The nanobody covered a largely helical face of a phage-related protein from Bacillota. That surface was rich in acidic side chains, with lysines, small polar residues and a hydrophobic patch among them, and an aspartate-rich loop alongside.

Target sequence: MNVLERLKVELSHKDYFTDDEYTMYLTENSLNATDIYDKATMQRNLLLTVIDILGALSNDVDMMRKVEDTTANMSISECAKYLEQRIERIKDKIATLPDPDDTGEDSNVFMLFTSDR

Starting nanobody: QVQLVESGGGLVRTGGSLRLSCAASGSIDSNNNMKWYRQAPGLQREWIATILANGNVYYASSVEGRFTGSRENEETVYLYLNNLEPEDTAVYYCEVFVKSRKRFYWGQGTQVTVSS

Computed backbone of the complex, before any changes:
């Protein structure tokens, strides 16, 4: 499946944005929508794209209504909490993945995200 | 490089108030969302508030009505802590995502201690 199709799977096939808008988010995260998805090399950037999309849903009341419609009977405040919980789980997953741009100079980042210890 | 610095923590009594500040330096996005978290010893980090680029703020239910977030500019946000309880004792962190680096950044945190 291509990268755009894979992104839609991660979003449970919800119609939050158009394909052109999804392609924009993918491009901002160094992914090409028409490429064949390769988990080993693309998963980190795909998950960052999901975070961008979820963040965009939280930035606007009209966008939050789309989340409310898909999560049924949630208030706007409950939708915001739901989105933050989803984002936090994705950040935890990203922390387990190789970071190809890891220079070691951003050293205070990883231990705070794991929350144990 | 990107750095965040939290400040304004301290020791207060139950019912007290504090103002926390978060200042980012380095290249961050002008249209960013800054988030406040806290972590008490032996507990998982807890999301507290998200301060959007447009200044709108969403809160965790545990602090809604007591805490107020605000944005001064693209690099600086505040968290006003009111009616503090001993359960609010934690290190408070701010966080930003930097798209050019594809990374989340946290500061060193600021300790808030609420005595009974």
């Amino acid at each position: 499946m291509n990268v755009l199709e894979r992104l839609k799977v991660e979003l449970s096939h919800k119609d939050y944005f158009t394909d052109d808008e999804y392609t924009m988010y993918l491009t901002e995260n160094s992914l090409n929508a028409t490429d064949i998805y390769d988990k080993a090399t693309m998963q980190r950037n795909l998950l960052l794209t999901v975070i961008d999309i979820l963040g965009a849903l939280s930035n606007d009341v009209d966008m939050m209504r789309k989340v409310e419609d898909t999560t049924a009977n949630m208030s706007i405040s409950e939708c915001a909490k739901y989105l933050e919980q989803r984002i936090e789980r994705i950040k935890d997953k990203i922390a387990t993945l190789p970071d190809p741009d890891d220079t070691g100079e951003d050293s205070n980042v990883f231990m705070l995200f794991t929350s144990d210890r | 490089q990107v750095q965040l610095v939290e400040s304004g923590g301290g020791l207060v009594r139950t019912g007290g108030s504090l103002r926390l500040s978060c200042a980012a330096s380095g290249s961050i996005d002008s249209n960013n969302n800054m988030k406040w978290y806290r972590q008490a010893p032996g507990l998982q980090r807890e999301w507290i508030a998200t301060i959007l680029a447009n200044g709108n703020v969403y809160y965790a239910s545990s602090v809604e009505g007591r805490f107020t977030g605000s944005r001064e500019n693209e690099e600086t946000v505040y968290l006003y802590l009111n009616n503090l309880e001993p359960e609010d004792t934690a290190v408070y962190y701010c966080e930003v995502f930097v798209k050019s680096r594809k990374r989340f950044y946290w500061g060193q945190g600021t300790q808030v201690t609420v005595s009974s």

Residues are numbered sequentially along each chain, not by an antibody scheme. Every structure and every change in binding described here was computed, and none was measured. Replacements were always in the binder, and each round was compared with the running best, initially the starting design.

## Round 1: Positions 58, 97 and 104

Tyr58→Trp, Phe97→Leu and Phe104→Ile together decreased predicted affinity. Tyr58 had rested on the target's Ala80, Phe97 on Leu48, and Phe104 on Ile51, Lys91 and Phe113. The variant could not be placed reliably, leaving its contacts unknown and no single replacement to blame.

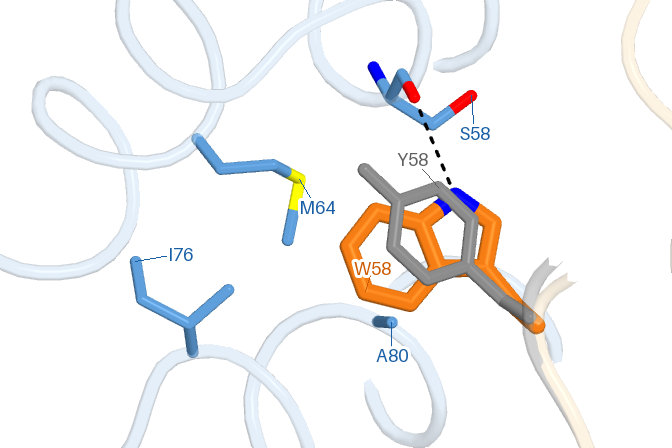
Tyr58→Trp near the target's Ser58, Met64 and Ala80, with the old side chain gray, the new one orange and target residues blue. Dashes in these pictures mark polar contacts in a single prediction; the text follows the consensus of the predictions, so the two can differ.

## Round 2: Positions 33, 95 and 103

Asn33→Arg, Glu95→Met and Arg103→Met brought a large predicted loss. Asn33 had hydrogen-bonded to the target's Asn59, while Glu95 and Arg103 had formed salt bridges with Lys91 and Asp99. Uncharged methionine cannot keep such bridges, a plausible cost, though no dependable structure emerged to confirm it.

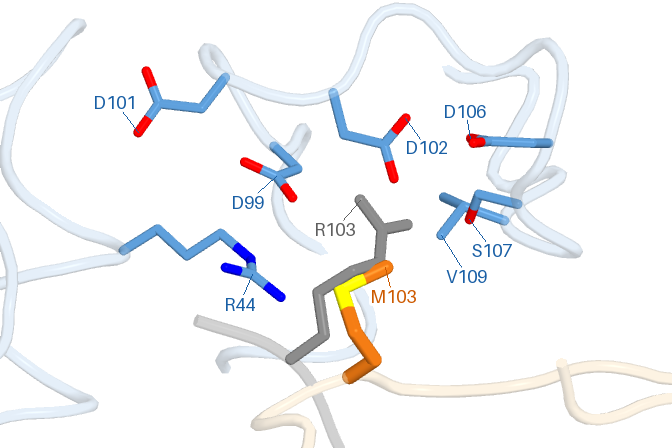
Arg103→Met beside the target's Arg44, Asp99, Asp102 and Asp106.

## Round 3: Position 35

With Lys35→Gly, computed binding went down sharply. The lysine had paired with the target's Glu84, despite lying near the like-charged Lys91. The new binding mode was uncertain, but glycine removes the charge and loosens the backbone, and either could have mattered.

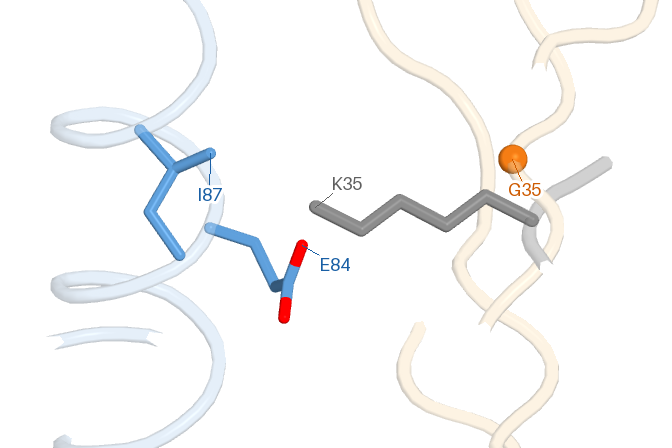
Lys35→Gly beside the target's Glu84 and Ile87.

## Round 4: Positions 50, 52 and 103

The predicted effect of Thr50→Arg, Leu52→Trp and Arg103→Tyr was negative. In CDR2, Thr50 had hydrogen-bonded to the target's Glu84 and Leu52 had lain against Ser58 and Asn59, while Arg103 in CDR3 had paired with Asp99. With no trustworthy placement, the contributions could not be separated.

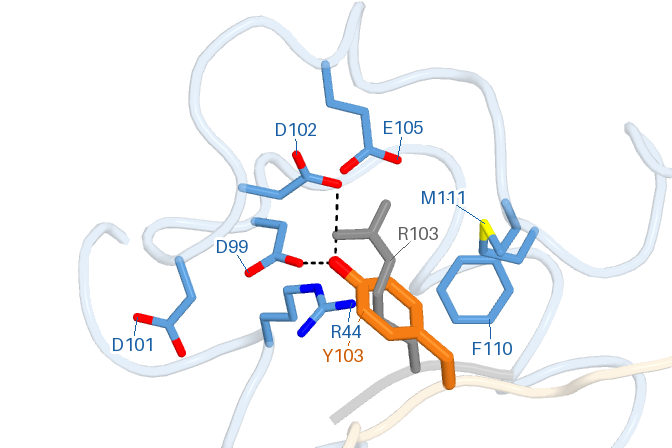
Arg103→Tyr near the target's Arg44, Asp99 and Asp102.

## Round 5: Position 103

Arg103→Tyr alone also decreased predicted affinity, so it could have accounted for the previous result. The complex was again uncertain. Tyrosine can donate a hydrogen bond, but it probably made a poor substitute for a positive charge facing the target's Asp99.

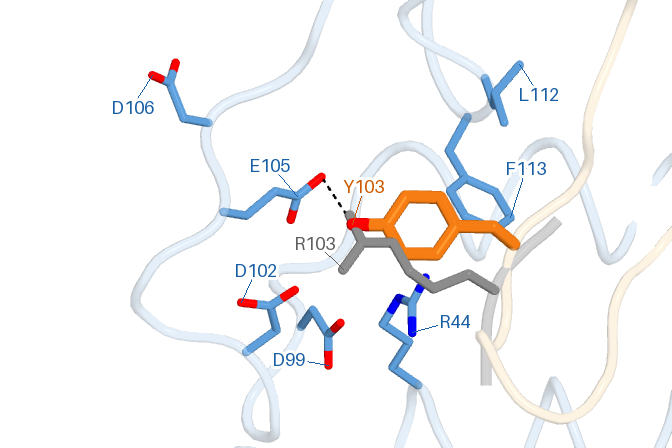
Arg103→Tyr among the target's Asp99, Asp102 and Asp106.

## Round 6: Position 99

Lys99→Arg left computed binding about level. Arginine kept the salt bridge to the target's Glu28 and also touched Asp52. Elsewhere, the binder's Lys35 gained a bridge to Glu88, and Arg103 reached Asp102 and the backbone of Asp101. These extra contacts brought no clear benefit, and lysine stayed.

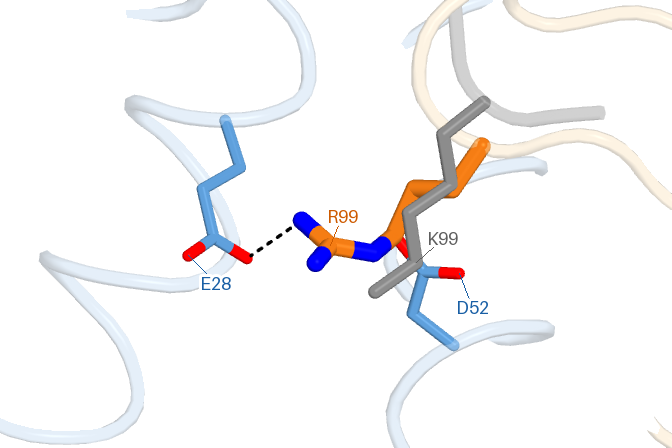
Lys99→Arg with the target's Glu28 and Asp52.

## Round 7: Position 33

Asn33→Ala made the nanobody less likely to bind, by the model. Alanine lacks the amide that had hydrogen-bonded to the target's Asn59. That may explain the loss, although the variant's position on the target was unresolved.

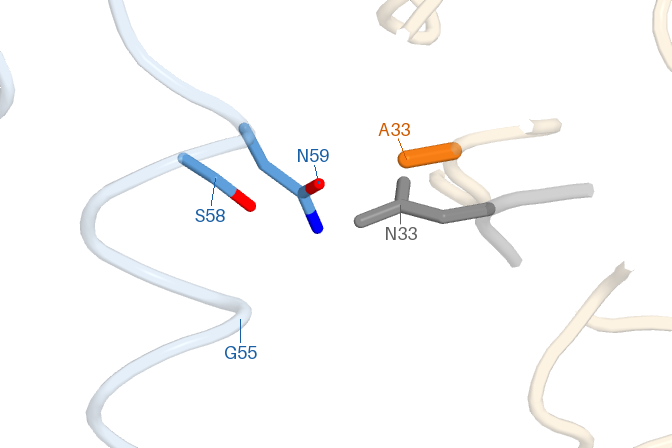
Asn33→Ala near the target's Gly55, Ser58 and Asn59.

## Round 8: Position 103

Arg103→Ala gave a predicted loss, again without a reliable structure. Both a large and a small neutral side chain had now fared worse than arginine, pointing to the missing salt bridge with the target's Asp99 more than to size.

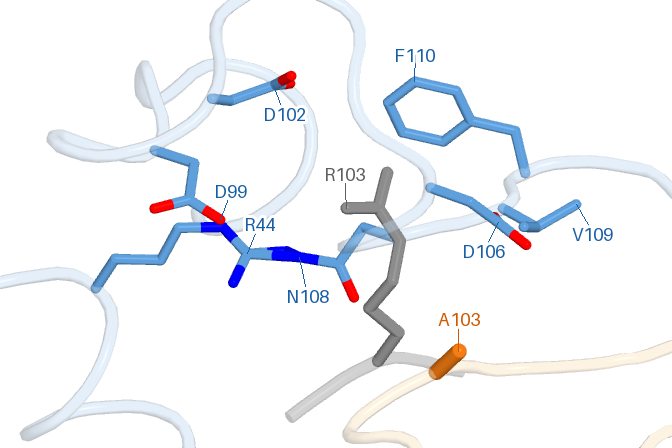
Arg103→Ala near the target's Arg44, Asp99, Asp102 and Asp106.

## Round 9: Positions 52, 58 and 97

Leu52→Gln, Tyr58→Leu and Phe97→Tyr increased predicted affinity greatly. Where Leu52 had only leaned on the target's Ser58 and Asn59, glutamine hydrogen-bonded to both, including the serine's backbone. Leu58 kept the contact with Ala80, and Tyr97 the one with Leu48. The binder's Lys102 gained packing against Asn45, while Phe104 lost Ile51.

Matching an amide to a polar patch was an appealing explanation, but none of these replacements was tested alone. All were carried forward in the new running best.

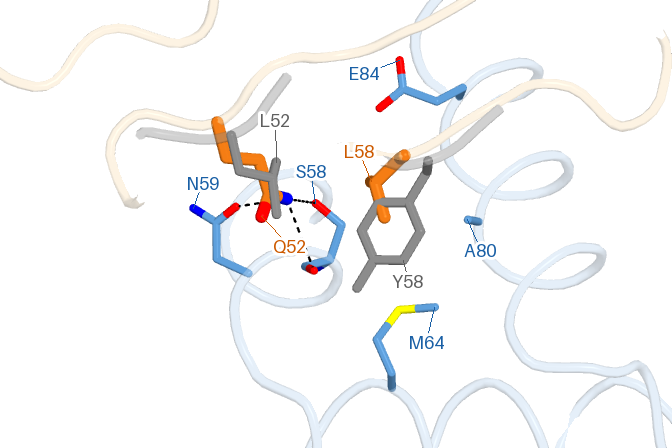
Tyr58→Leu and Leu52→Gln with the target's Ser58, Asn59, Ala80 and Glu84.

## Round 10: Position 99

Computed binding fell steeply with Lys99→Pro. In the running best, this lysine bridged the target's Glu28 and Asp52. The variant had no convincing placement, but since arginine had been tolerated earlier, the lost charge was a likely cause, perhaps compounded by proline's constraint on the CDR3 backbone.

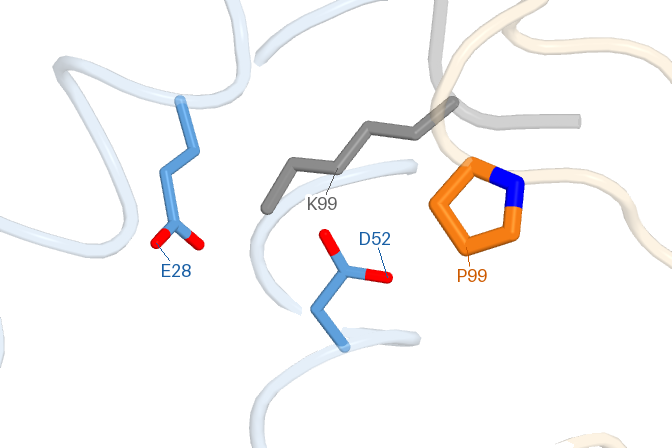
Lys99→Pro beside the target's Glu28 and Asp52.

## Round 11: Positions 59, 101 and 104

Tyr59→Lys, Arg101→Lys and Phe104→Leu had a strongly negative predicted effect. Tyr59 had only grazed the target's Ser77, Arg101 had paired with Asp106, and Phe104 had pressed against Leu48 and Lys91. Losing the aromatic ring at 104 may have hurt, but combined changes and an uncertain complex left the cause open.

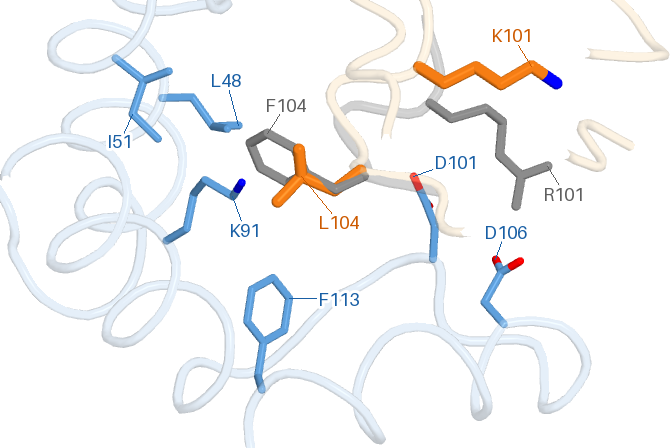
Phe104→Leu and Arg101→Lys, laid onto the earlier design's pose, near the target's Leu48, Lys91 and Asp106.

## Round 12: Position 104

Phe104→Asp produced a large predicted loss. No reliable structure was obtained, but a short, charged side chain would hardly reproduce the ring's packing against the target's Leu48 and Lys91. Leucine and isoleucine had also appeared here only in losing combinations, so hydrophobicity alone might not suffice.

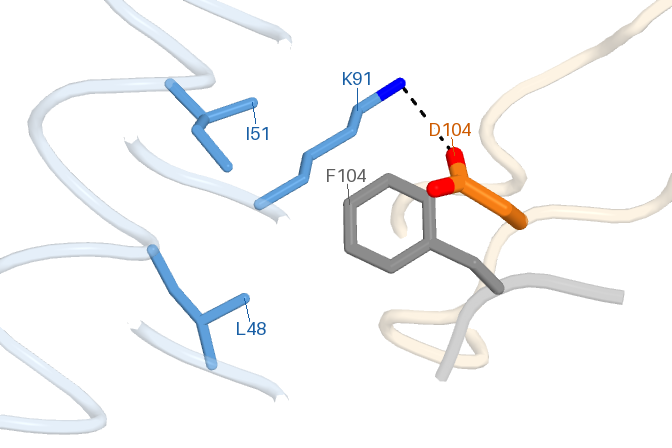
Phe104→Asp facing the target's Leu48, Ile51 and Lys91.

## Round 13: Position 54

Predicted affinity was essentially unchanged by Asn54→Thr. Asparagine had only brushed the target's Asn59, and threonine made no lasting contact. This CDR2 position seemed peripheral, and the running best was kept.

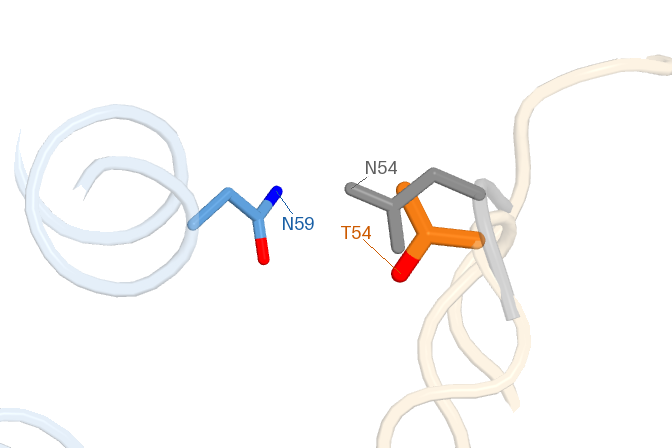
Asn54→Thr near the target's Asn59.

## Round 14: Position 102

After Lys102→Ser, computed binding went down. The long lysine had lain along the target's Asn29, Asn45 and Leu48 and hydrogen-bonded to Ser30. Serine kept only the backbone hydrogen bond to Arg44, and the binder's Glu95 now sat near the like-charged Glu88. The lysine's value apparently lay in its reach, since it had formed no salt bridge.

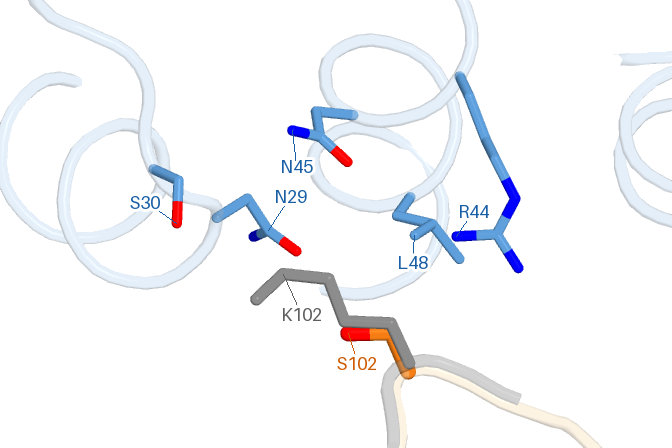
Lys102→Ser with the target's Asn29, Ser30, Arg44, Asn45 and Leu48.

## Round 15: Position 103

Arg103→Ala, now on the newer running best, again decreased predicted affinity. Salt bridges to the target's Asp99 and Asp106 vanished, with nothing steady in their place. The binder's Lys102 also lost Asn45 and Phe104 lost Leu48, suggesting that the arginine helped to seat its neighbors.

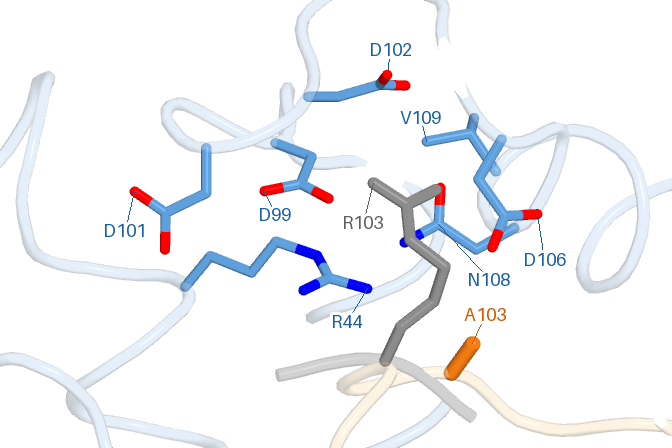
Arg103→Ala beside the target's Asp99, Asp102 and Asp106.

## Round 16: Positions 33, 59 and 103

Asn33→Arg, Tyr59→Trp and Arg103→Gly left the design less likely to bind, by the model. Asn33, by then only skimming the target's Asn59, became an arginine that touched Gly55 and bridged to Glu84. Trp59 lost the faint contact with Ser77, and Gly103 gave up Asp99 and Asp106. As earlier rounds suggested, removing Arg103 may have outweighed the new bridge.

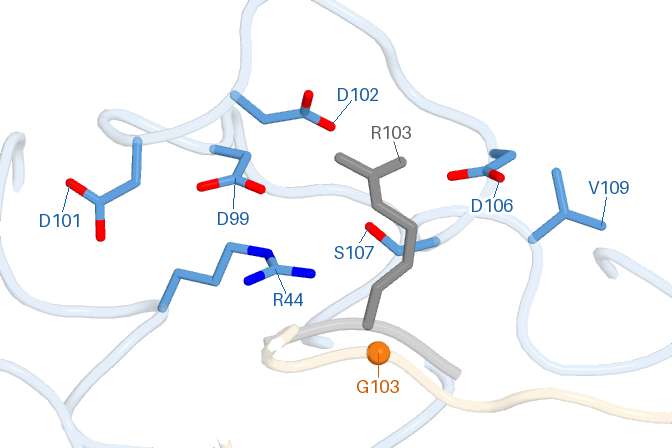
Arg103→Gly near the target's Asp99, Asp102 and Asp106.

## Round 17: Position 58

The predicted effect of Leu58→Phe was neutral. Both side chains rested on the target's Ala80, so this small nonpolar spot seemed to accept either shape. Leucine was retained.

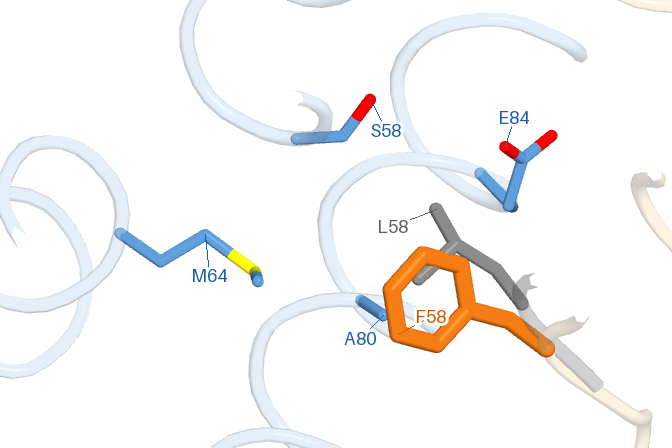
Leu58→Phe with the target's Ser58, Met64, Ala80 and Glu84.

## Round 18: Position 50

Thr50→Lys gave a clear predicted gain. Threonine had hydrogen-bonded to the target's Glu84, whereas lysine packed along it, formed a salt bridge with it and hydrogen-bonded to Ser58 and Asn59. The nanobody shifted, bringing its Leu58 against the target's Lys81 and letting Ser61 hydrogen-bond to that residue. Length and charge together probably suited this polar, acidic site, and the replacement was kept. Arginine here had been tried only alongside the costly Arg103→Tyr, so its own effect remained unknown.

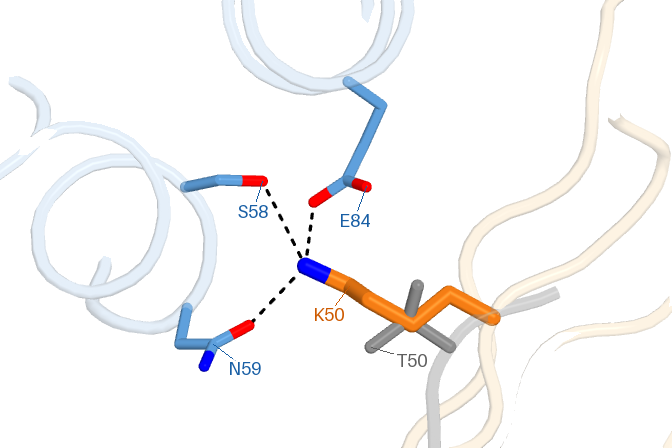
Thr50→Lys with the target's Ser58, Asn59 and Glu84.

## What the predictions favored

The best design overall carried Thr50→Lys, Leu52→Gln, Tyr58→Leu and Phe97→Tyr. Its interface was modelled with confidence, and its predicted affinity was far above that of the start.

Final nanobody: QVQLVESGGGLVRTGGSLRLSCAASGSIDSNNNMKWYRQAPGLQREWIAKIQANGNVLYASSVEGRFTGSRENEETVYLYLNNLEPEDTAVYYCEVYVKSRKRFYWGQGTQVTVSS

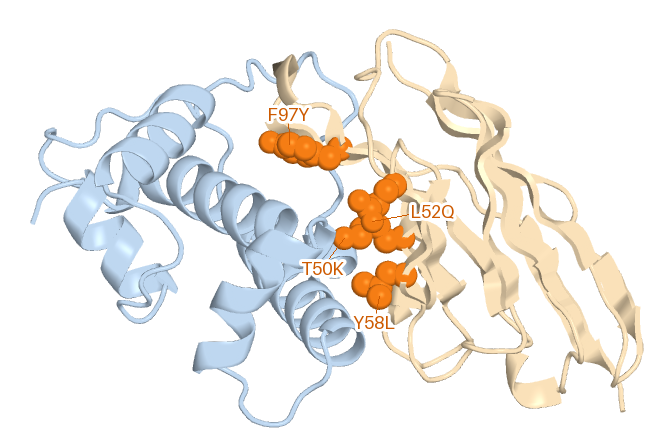
The final complex, with the target pale blue, the binder pale orange and side chains that differ from the start as orange spheres.

Above all, the predictions favored positive side chains facing the target's acidic groups: Lys35 at Glu84 and Glu88, Lys50 at Glu84, lysine or arginine at 99 near Glu28 and Asp52, and Arg103 among Asp99, Asp102 and Asp106. The target's lysines were met by the binder's Glu95 and Glu64, though neither was tested alone.

Around the target's Leu48, the favored design kept aromatic rings at 97 and 104 and the long side chain of Lys102. The polar patch at Ser58 and Asn59 was met by Lys50 and Gln52, while binder position 58 accepted leucine or phenylalanine against Ala80. Framework residues Tyr37, Trp47 and Trp106 added packing but were never varied.

The changes to avoid, by the model, were removing the positive charge at 103, glycine at 35, proline at 99, shortening 102 to serine, aspartate at 104 and, at least in the starting design, alanine at 33.